# Substitutions in a nanobody against TrbF

An arginine projects from a helix of the conjugal transfer protein TrbF, from an unclassified Brevundimonas, offering a binder both a positive charge and a long stem to lean against. Here a nanobody modelled at this site is altered, and each variant is compared with the best design so far. All structures and binding outcomes come from computational prediction, and none has been tested in an experiment.

The target, possibly a single domain of TrbF: EPNEAQISHALAGWVRDVRSKSIDPIVIRQNWLRAYDLLTPKAATFLNAWAQTHDPFVDVGREAVNVEILNVVRRSGRTFDLQWRETRFVNGQAAGAQRWRALITTTLQPPKTEAELLRNPLGLKIEDVSWTPDVA

The starting nanobody: QVQLQESGGGLVQAGGSLRLSCAASGSDIMFYRMGWYRQAPGKQRELLASISMFGKADYADSVKDRFTISRDNAKNTVYLQINSLKPEDTAVYYCNSALEGYYSSAYNYWGQGTQVTVSS

Here is the predicted structure of the unmutated complex.
């Protein structure tokens, strides 16, 4: 079973995968597919709905976003608080930064196949996500 | 590489409905924008509907209120519900996959098509 450091590392990676934005759409796609490996169907519904109004492929090649994880804290048994900073770049120039926070609820679903083990060895799944810009 | 196989076509009377299916293999369709096209004899292939990898659908004006595209990534399948069919809807219907954000025919894959024939 994963320990807290392993869970924190996986959640930080997940946030980087969905909140960062490469100028290369192949990299964006690879990051997002990796992110979906950690999602329950409920969390995938949330992420799909988010992406329909925050499409990572819009302005690809012109906009990039760097993510710096600031903090990952377990708030209760299955719920983690993550804080990160997004720095946006437009046409190669810094265009501002914004802090974000999320509450992420996790569950364990041990992998049942060799393919699942390769994609998600911890069996860690994200069940619920709520995120918001952090106030100044 | 994506391999696409359409089904659900056939002969239907005017005013009827059909549900077309496009089963994909070789790759997970969640990576792709999926689309439905049709081609009648002697005419150009026309785009009817597309759906992004995140589920956002877009439609040609000619079919906007009669056709509905959907995707089921778990079944690796895309659907086209075609309602209120008219004889002019008679065509071969094709499923297509394309990469989001890329403009390249190298990542465009097509099925073999399924015939829809609408009798008057």
């Amino acid at each position: 079973e994963p320990n807290e450091a392993q869970i924190s590392h996986a959640l930080a990676g997940w946030v980087r995968d969905v909140r960062s934005k490469s100028i290369d759409p192949i990299v964006i796609r690879q990051n997002w597919l990796r992110a979906y490996d950690l999602l329950t169907p409920k969390a995938a519904t949330f992420l799909n709905a988010w992406a329909q109004t925050h499409d990572p492929f819009v302005d690809v090649g012109r906009e990039a976003v760097n993510v710096e994880i600031l903090n990952v804290v377990r708030r209760s048994g299955r719920t983690f608080d993550l804080q990160w900073r997004e720095t946006r770049f437009v046409n190669g120039q810094a265009a501002g930064a914004q802090r974000w926070r999320a509450l992420i609820t996790t569950t364990l679903q041990p992998p049942k196949t060799e393919a699942e083990l390769l994609r998600n060895p911890l069996g860690l799944k994200i069940e619920d996500v709520s995120w918001t810009p952090d106030v100044a | 590489q994506v391999q696409l196989q359409e089904s659900g076509g056939g002969l239907v009377q005017a005013g009827g409905s059909l549900r077309l299916s496009c089963a994909a293999s070789g790759s997970d369709i969640m990576f792709y924008r999926m689309g439905w096209y049709r081609q009648a004899p002697g005419k150009q292939r026309e785009l009817l509907a597309s759906i992004s990898m995140f589920g956002k659908a877009d439609y040609a004006d000619s079919v906007k209120d009669r056709f509905t595209i959907s995707r089921d990534n778990a079944k690796n399948t895309v659907y086209l519900q075609i309602n209120s069919l008219k004889p002019e809807d008679t065509a071969v219907y094709y499923c297509n996959s394309a990469l989001e954000g890329y403009y390249s025919s190298a990542y465009n894959y097509w099925g073999q098509g399924t015939q829809v024939t609408v009798s008057s």

Numbering runs sequentially along each chain, without an antibody scheme. The target's arginine, Arg29, is met by the nanobody's Phe31 in CDR1 and Leu99 and Glu100 in CDR3. In CDR2, the nanobody's Phe54 sits among the target's Trp32, Ala51, Pro56 and Phe57. All substitutions are in the nanobody.

## Phe31 to Leu and Glu100 to Met

This pair is predicted to be damaging. Both original residues make backbone hydrogen bonds with the target's Arg29, while Phe31 also rests on its Leu33 and Glu100 on its Phe57. The variant has no reliable pose. Losing a negative charge near the arginine may matter, but the smaller side chain at 31 could also contribute.

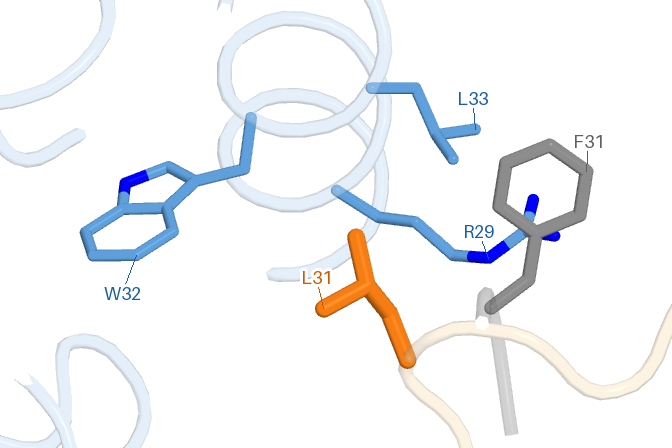
Phe31 to Leu beside the target's Arg29, Trp32 and Leu33, with the old side chain gray, the new one orange and target residues blue. These views use one predicted model apiece and draw its polar contacts as dashes; only those that persist from model to model count as bonds in the text.

## Phe54 to Lys and Tyr102 to Val

Computed binding goes down sharply, and the nanobody cannot be placed with confidence. Lysine probably suits the nonpolar surroundings of Phe54 poorly, since burying a charge is costly. In CDR3, valine also removes the ring that lies against the target's Pro25 and Ile26.

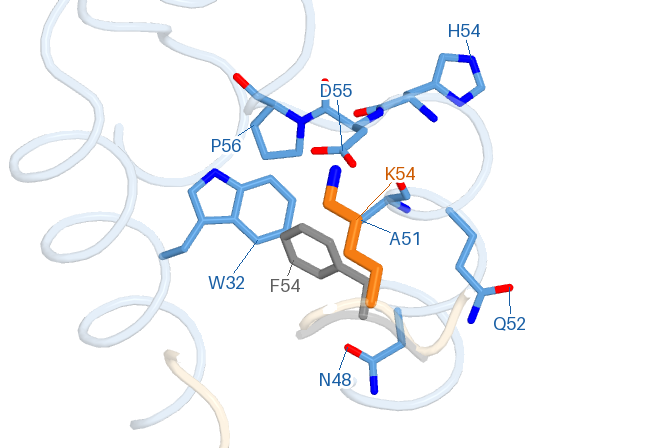
Phe54 to Lys, overlaid on the earlier pose, near the target's Trp32, Ala51, Gln52 and Pro56.

## Phe54 to Tyr and Leu99 to Gly

These substitutions are predicted to destabilize the complex greatly, leaving its arrangement uncertain. Tyrosine adds only a hydroxyl, but the hollow around Phe54 may offer it neither room nor a partner. Glycine removes the side chain that Leu99 lays along the target's Arg29 and may loosen CDR3.

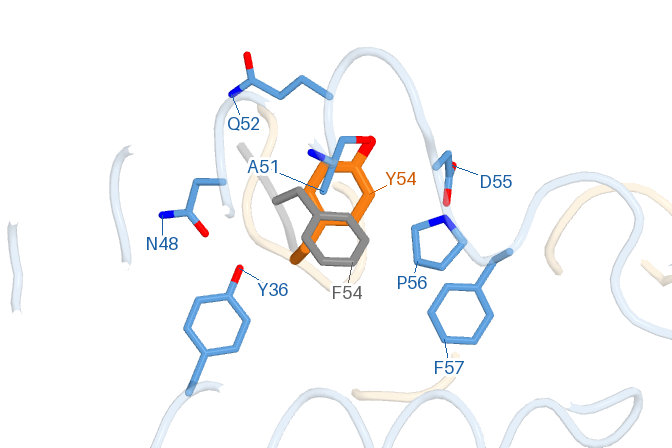
Phe54 to Tyr among the target's Tyr36, Ala51, Gln52, Pro56 and Phe57.

## Phe31 to Tyr and Met53 to Tyr

The two tyrosines are predicted to be very damaging. Originally, Phe31 meets the target's Leu33, and Met53 in CDR2 meets its Phe57. No dependable pose shows what replaces these contacts, though a rigid ring may fail to fit where flexible methionine does.

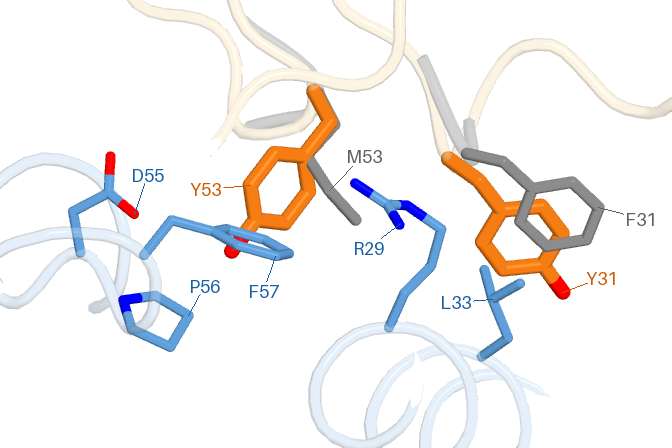
Phe31 to Tyr and Met53 to Tyr, overlaid on the earlier pose, near the target's Arg29, Leu33 and Phe57.

## Lys56 to Arg and Leu99 to Arg

The two arginines are predicted to be tolerated, with binding about unchanged. In CDR2, Lys56 lies against the target's Gln52, whereas Arg56 only grazes Gln52 and Val58. Arg99 keeps the contact with the target's Arg29 but brings like charges together. Elsewhere, the nanobody's Met30 loses Leu33, Met53 loses Phe57, and Glu100 loses its hydrogen bond. These losses do not explain the level outcome, and the starting design stays.

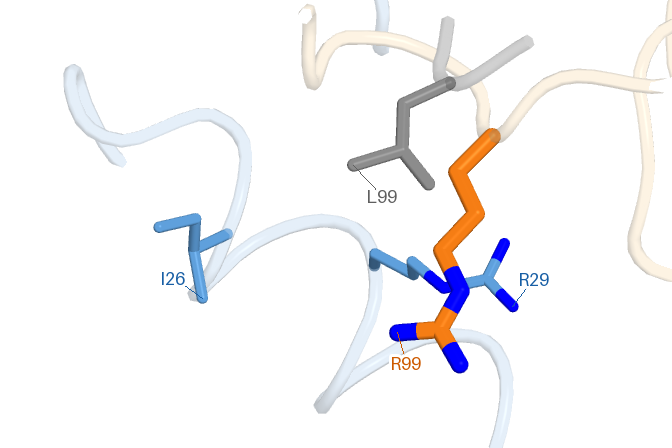
Leu99 to Arg beside the target's Ile26 and Arg29.

## Leu99 to Val and Gly101 to Phe

Computed binding falls steeply, with no trustworthy pose. Valine may be too short to reach the target's Arg29 as leucine does. Gly101 in CDR3 skims the target's Pro25, Phe57 and Val60, so a large ring there could crowd the interface.

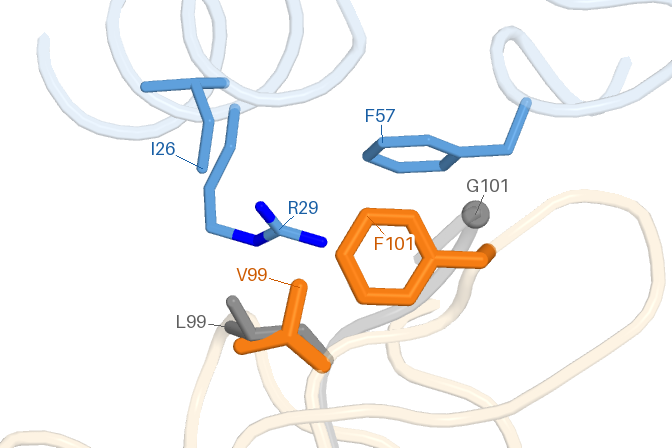
Gly101 to Phe and Leu99 to Val, overlaid on the earlier pose, near the target's Ile26, Arg29 and Phe57.

## Phe31 to Ile and Gly55 to His

Together these are predicted to be advantageous. Ile31 gives up the backbone hydrogen bond of Phe31 but nestles against the target's Arg29 as well as Leu33, suggesting that a branched aliphatic group suits the arginine's stem. In CDR2, His55 lightly touches the target's Asn48 in addition to the Gln52 that glycine brushes. Either could supply the gain, and both are carried forward in the new best design so far.

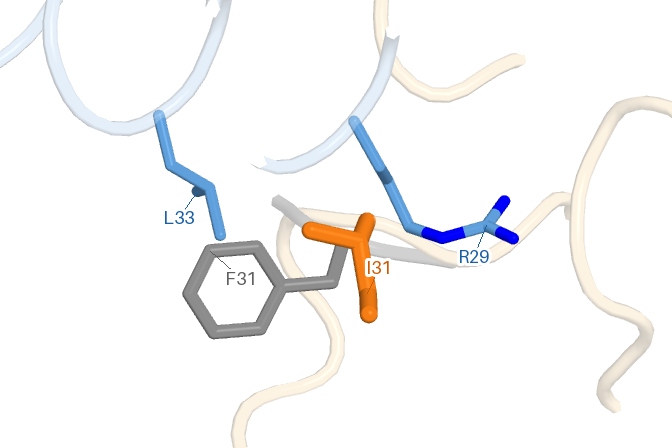
Phe31 to Ile against the target's Arg29 and Leu33.

## Phe54 to Gln and Tyr102 to Val

This combination is predicted to destabilize the complex severely, and no clear pose emerges. Glutamine is uncharged, but its polar amide is probably a poor substitute for a ring beside the target's Trp32 and Phe57. Valine again replaces Tyr102, which now rests on the target's Pro25, so the two effects remain entangled.

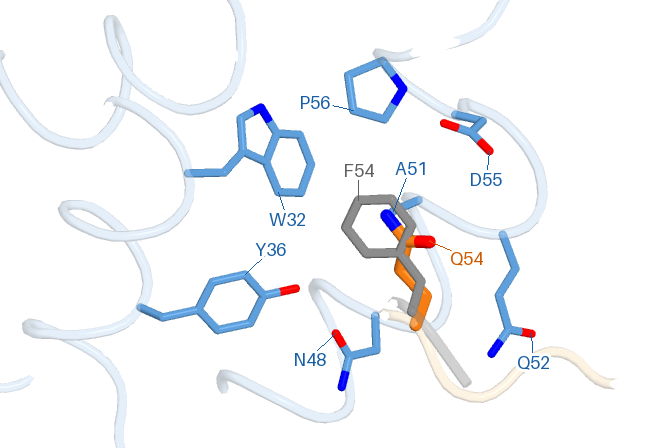
Phe54 to Gln, overlaid on the earlier pose, near the target's Trp32, Tyr36, Ala51 and Pro56.

## Asp58 to Asn and Tyr102 to Glu

Computed binding goes up substantially. Position 58 in CDR2 makes no lasting target contact as either residue. Glu102 gives up tyrosine's contact with the target's Pro25 and just reaches Arg29. Moving a negative charge from position 58 to the arginine's neighbourhood may help, but such sparse contacts do not explain so large a gain. Both substitutions join the best design so far.

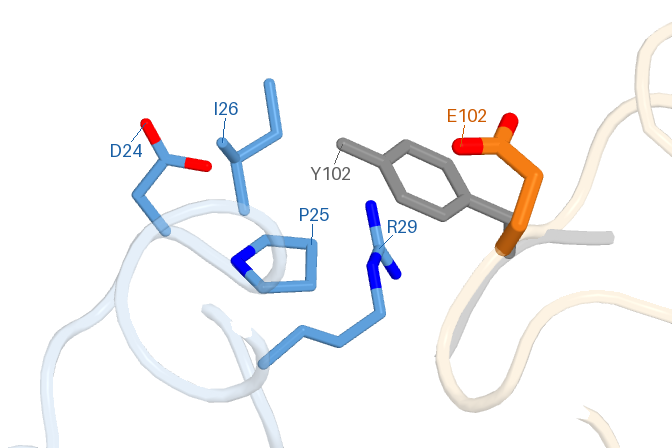
Tyr102 to Glu near the target's Asp24, Pro25, Ile26 and Arg29.

## Lys56 to Tyr and Gly101 to Ala

The variant is predicted to be highly damaging, and its placement is uncertain. Gly101 now lies just within reach of the target's Pro25, Arg29 and Phe57. Even a methyl group might crowd this spot or disfavor a bend that glycine allows, although replacing Lys56 beside the target's Gln52 could also be responsible.

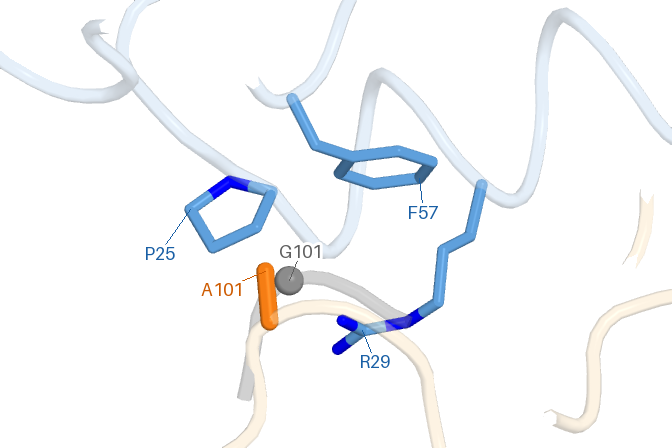
Gly101 to Ala near the target's Pro25, Arg29 and Phe57.

## Lys56 to Leu and Gly101 to Ile

Here computed binding goes down heavily, without a settled pose. Branched isoleucine restricts the backbone far more than glycine and needs more space. Leucine, meanwhile, puts a wholly nonpolar group beside the target's polar Gln52, where lysine may be more comfortable.

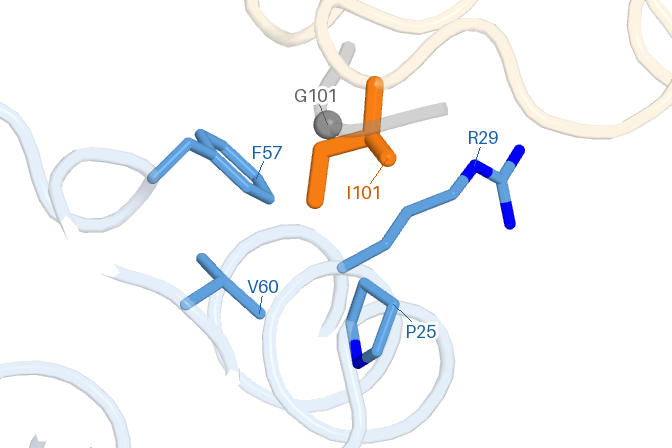
Gly101 to Ile near the target's Pro25, Arg29, Phe57 and Val60.

## Met53 to Ile and Glu100 to Asp

These conservative substitutions are predicted to destabilize the complex markedly. Both original side chains lean on the target's Phe57, and both replacements have less reach. No reliable pose confirms this reading, but since aspartate is also acidic, a negative charge at 100 is not enough to hold this variant in place.

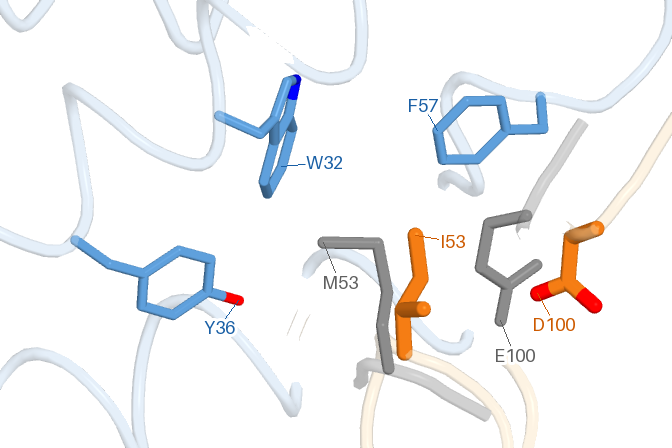
Met53 to Ile and Glu100 to Asp, overlaid on the earlier pose, near the target's Trp32, Tyr36 and Phe57.

## Met30 to Arg, His55 to Gly and Tyr103 to Thr

This trio is predicted to be tolerated, with essentially no change in binding. In CDR1, Met30 rests on the target's Leu33 and Tyr36, while Arg30 keeps Leu33 and forms a salt bridge with Asp37. Gly55 loses the light touch on the target's Asn48, and Thr103 in CDR3 loses a faint contact with its Val60. Gains and losses may cancel, and the variant is not kept.

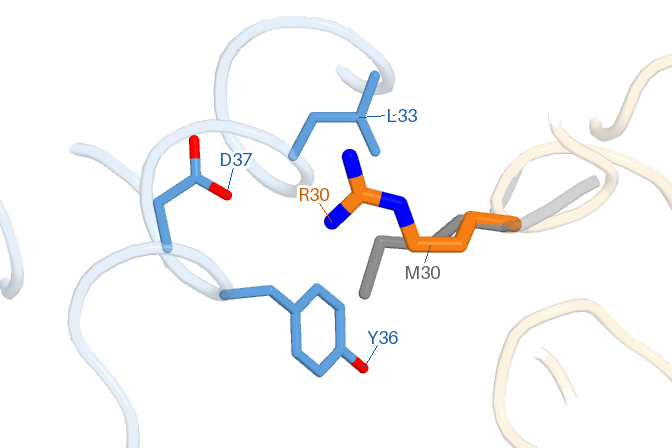
Met30 to Arg beside the target's Leu33, Tyr36 and Asp37.

## Met30 to Arg and Glu100 to Tyr

Computed binding drops a long way, and the pose becomes uncertain. Since Arg30 is accommodated in the previous variant, Tyr100 is the likelier cause. It removes the negative charge near the target's Arg29 and puts a bulky ring where glutamate fits against Phe57.

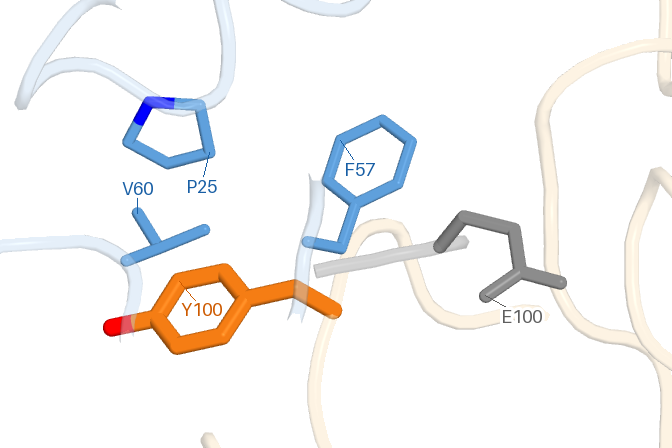
Glu100 to Tyr near the target's Pro25, Phe57 and Val60.

## Phe54 to Gly, Gly101 to Leu and Tyr103 to Ala

The three substitutions are predicted to be severely damaging, with no convincing pose. Gly54 leaves nothing to fill the hollow by the target's Trp32 and Pro56, and Leu101 adds bulk close to its Pro25. Both seem likelier causes than losing the marginal contact of Tyr103 with the target's Val60.

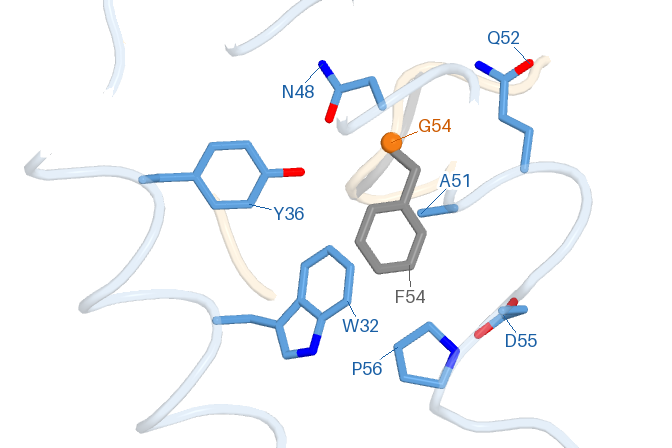
Phe54 to Gly, overlaid on the earlier pose, near the target's Trp32, Ala51, Gln52 and Pro56.

## Phe54 to Leu and Lys56 to Thr

This pair is predicted to destabilize the complex strongly, leaving the nanobody's position unresolved. Leucine is hydrophobic but lacks the broad, flat face of Phe54, which suggests that shape matters here too. Threonine may also be too short to lie along the target's Gln52 as lysine does.

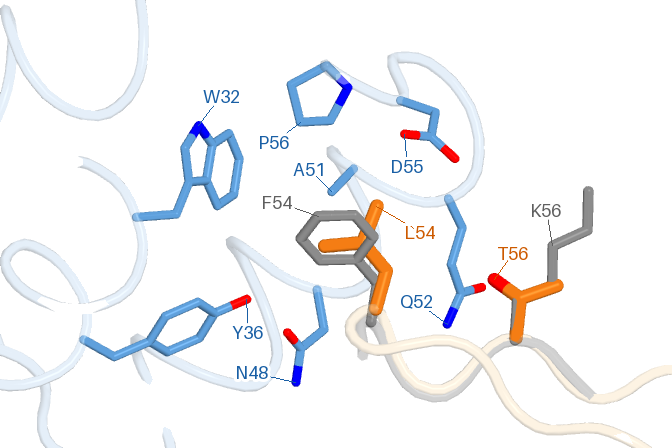
Phe54 to Leu and Lys56 to Thr, overlaid on the earlier pose, near the target's Trp32, Ala51, Gln52 and Pro56.

## Met30 to Arg, Ala57 to Thr and Tyr103 to Thr

Computed binding goes up. Arg30 again trades the target's Tyr36 for a salt bridge with Asp37 while staying against Leu33. Position 57 in CDR2 has no persistent target contact before or after, and Thr103 loses the faint touch on Val60. The earlier variant with Arg30 and Thr103 only breaks even, so keeping His55, adding Thr57, or both appear to make the difference. All three substitutions are kept.

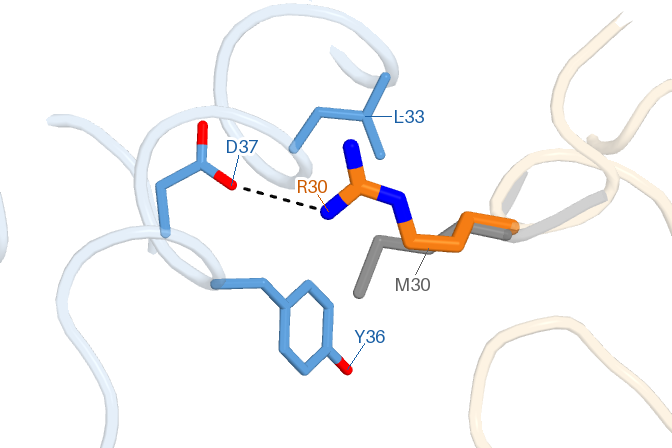
Met30 to Arg with the target's Leu33, Tyr36 and Asp37.

## What TrbF wants from a binder

The best design overall carries Arg30, Ile31, His55, Thr57, Asn58, Glu102 and Thr103. Its interface is modelled with confidence, and it is predicted to bind far better than the starting nanobody.

Its sequence: QVQLQESGGGLVQAGGSLRLSCAASGSDIRIYRMGWYRQAPGKQRELLASISMFHKTNYADSVKDRFTISRDNAKNTVYLQINSLKPEDTAVYYCNSALEGETSSAYNYWGQGTQVTVSS

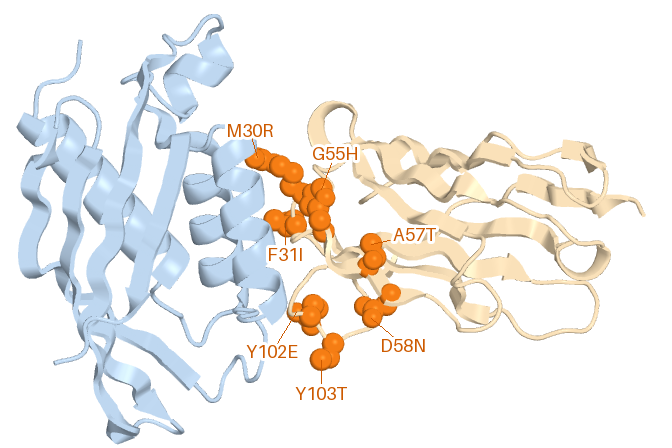
The whole final complex, with the target pale blue, the nanobody pale orange and the side chains that differ from the start as orange spheres.

The predictions favor phenylalanine at the nanobody's position 54, where it finally contacts the target's Trp32, Tyr36, Ala51, Pro56 and Phe57. Alongside it, Phe54 and His55 make backbone hydrogen bonds with the target's Gln52, against which a long, basic side chain at 56 rests. The target's Phe57 appears to suit the long, unbranched Met53 and Glu100.

Around the target's Arg29, the predictions favor aliphatic packing from Ile31 and Leu99, a backbone hydrogen bond from Glu100, and possibly a second acid at 102. Arginine at 30 can both cover the target's Leu33 and pair with its Asp37.

The changes to avoid are replacing Phe54, Met53 or Glu100, shortening Leu99, and adding any side chain at Gly101. Every variant that does so is predicted to bind worse, although each also carries another substitution, so these preferences are inferred from recurring patterns.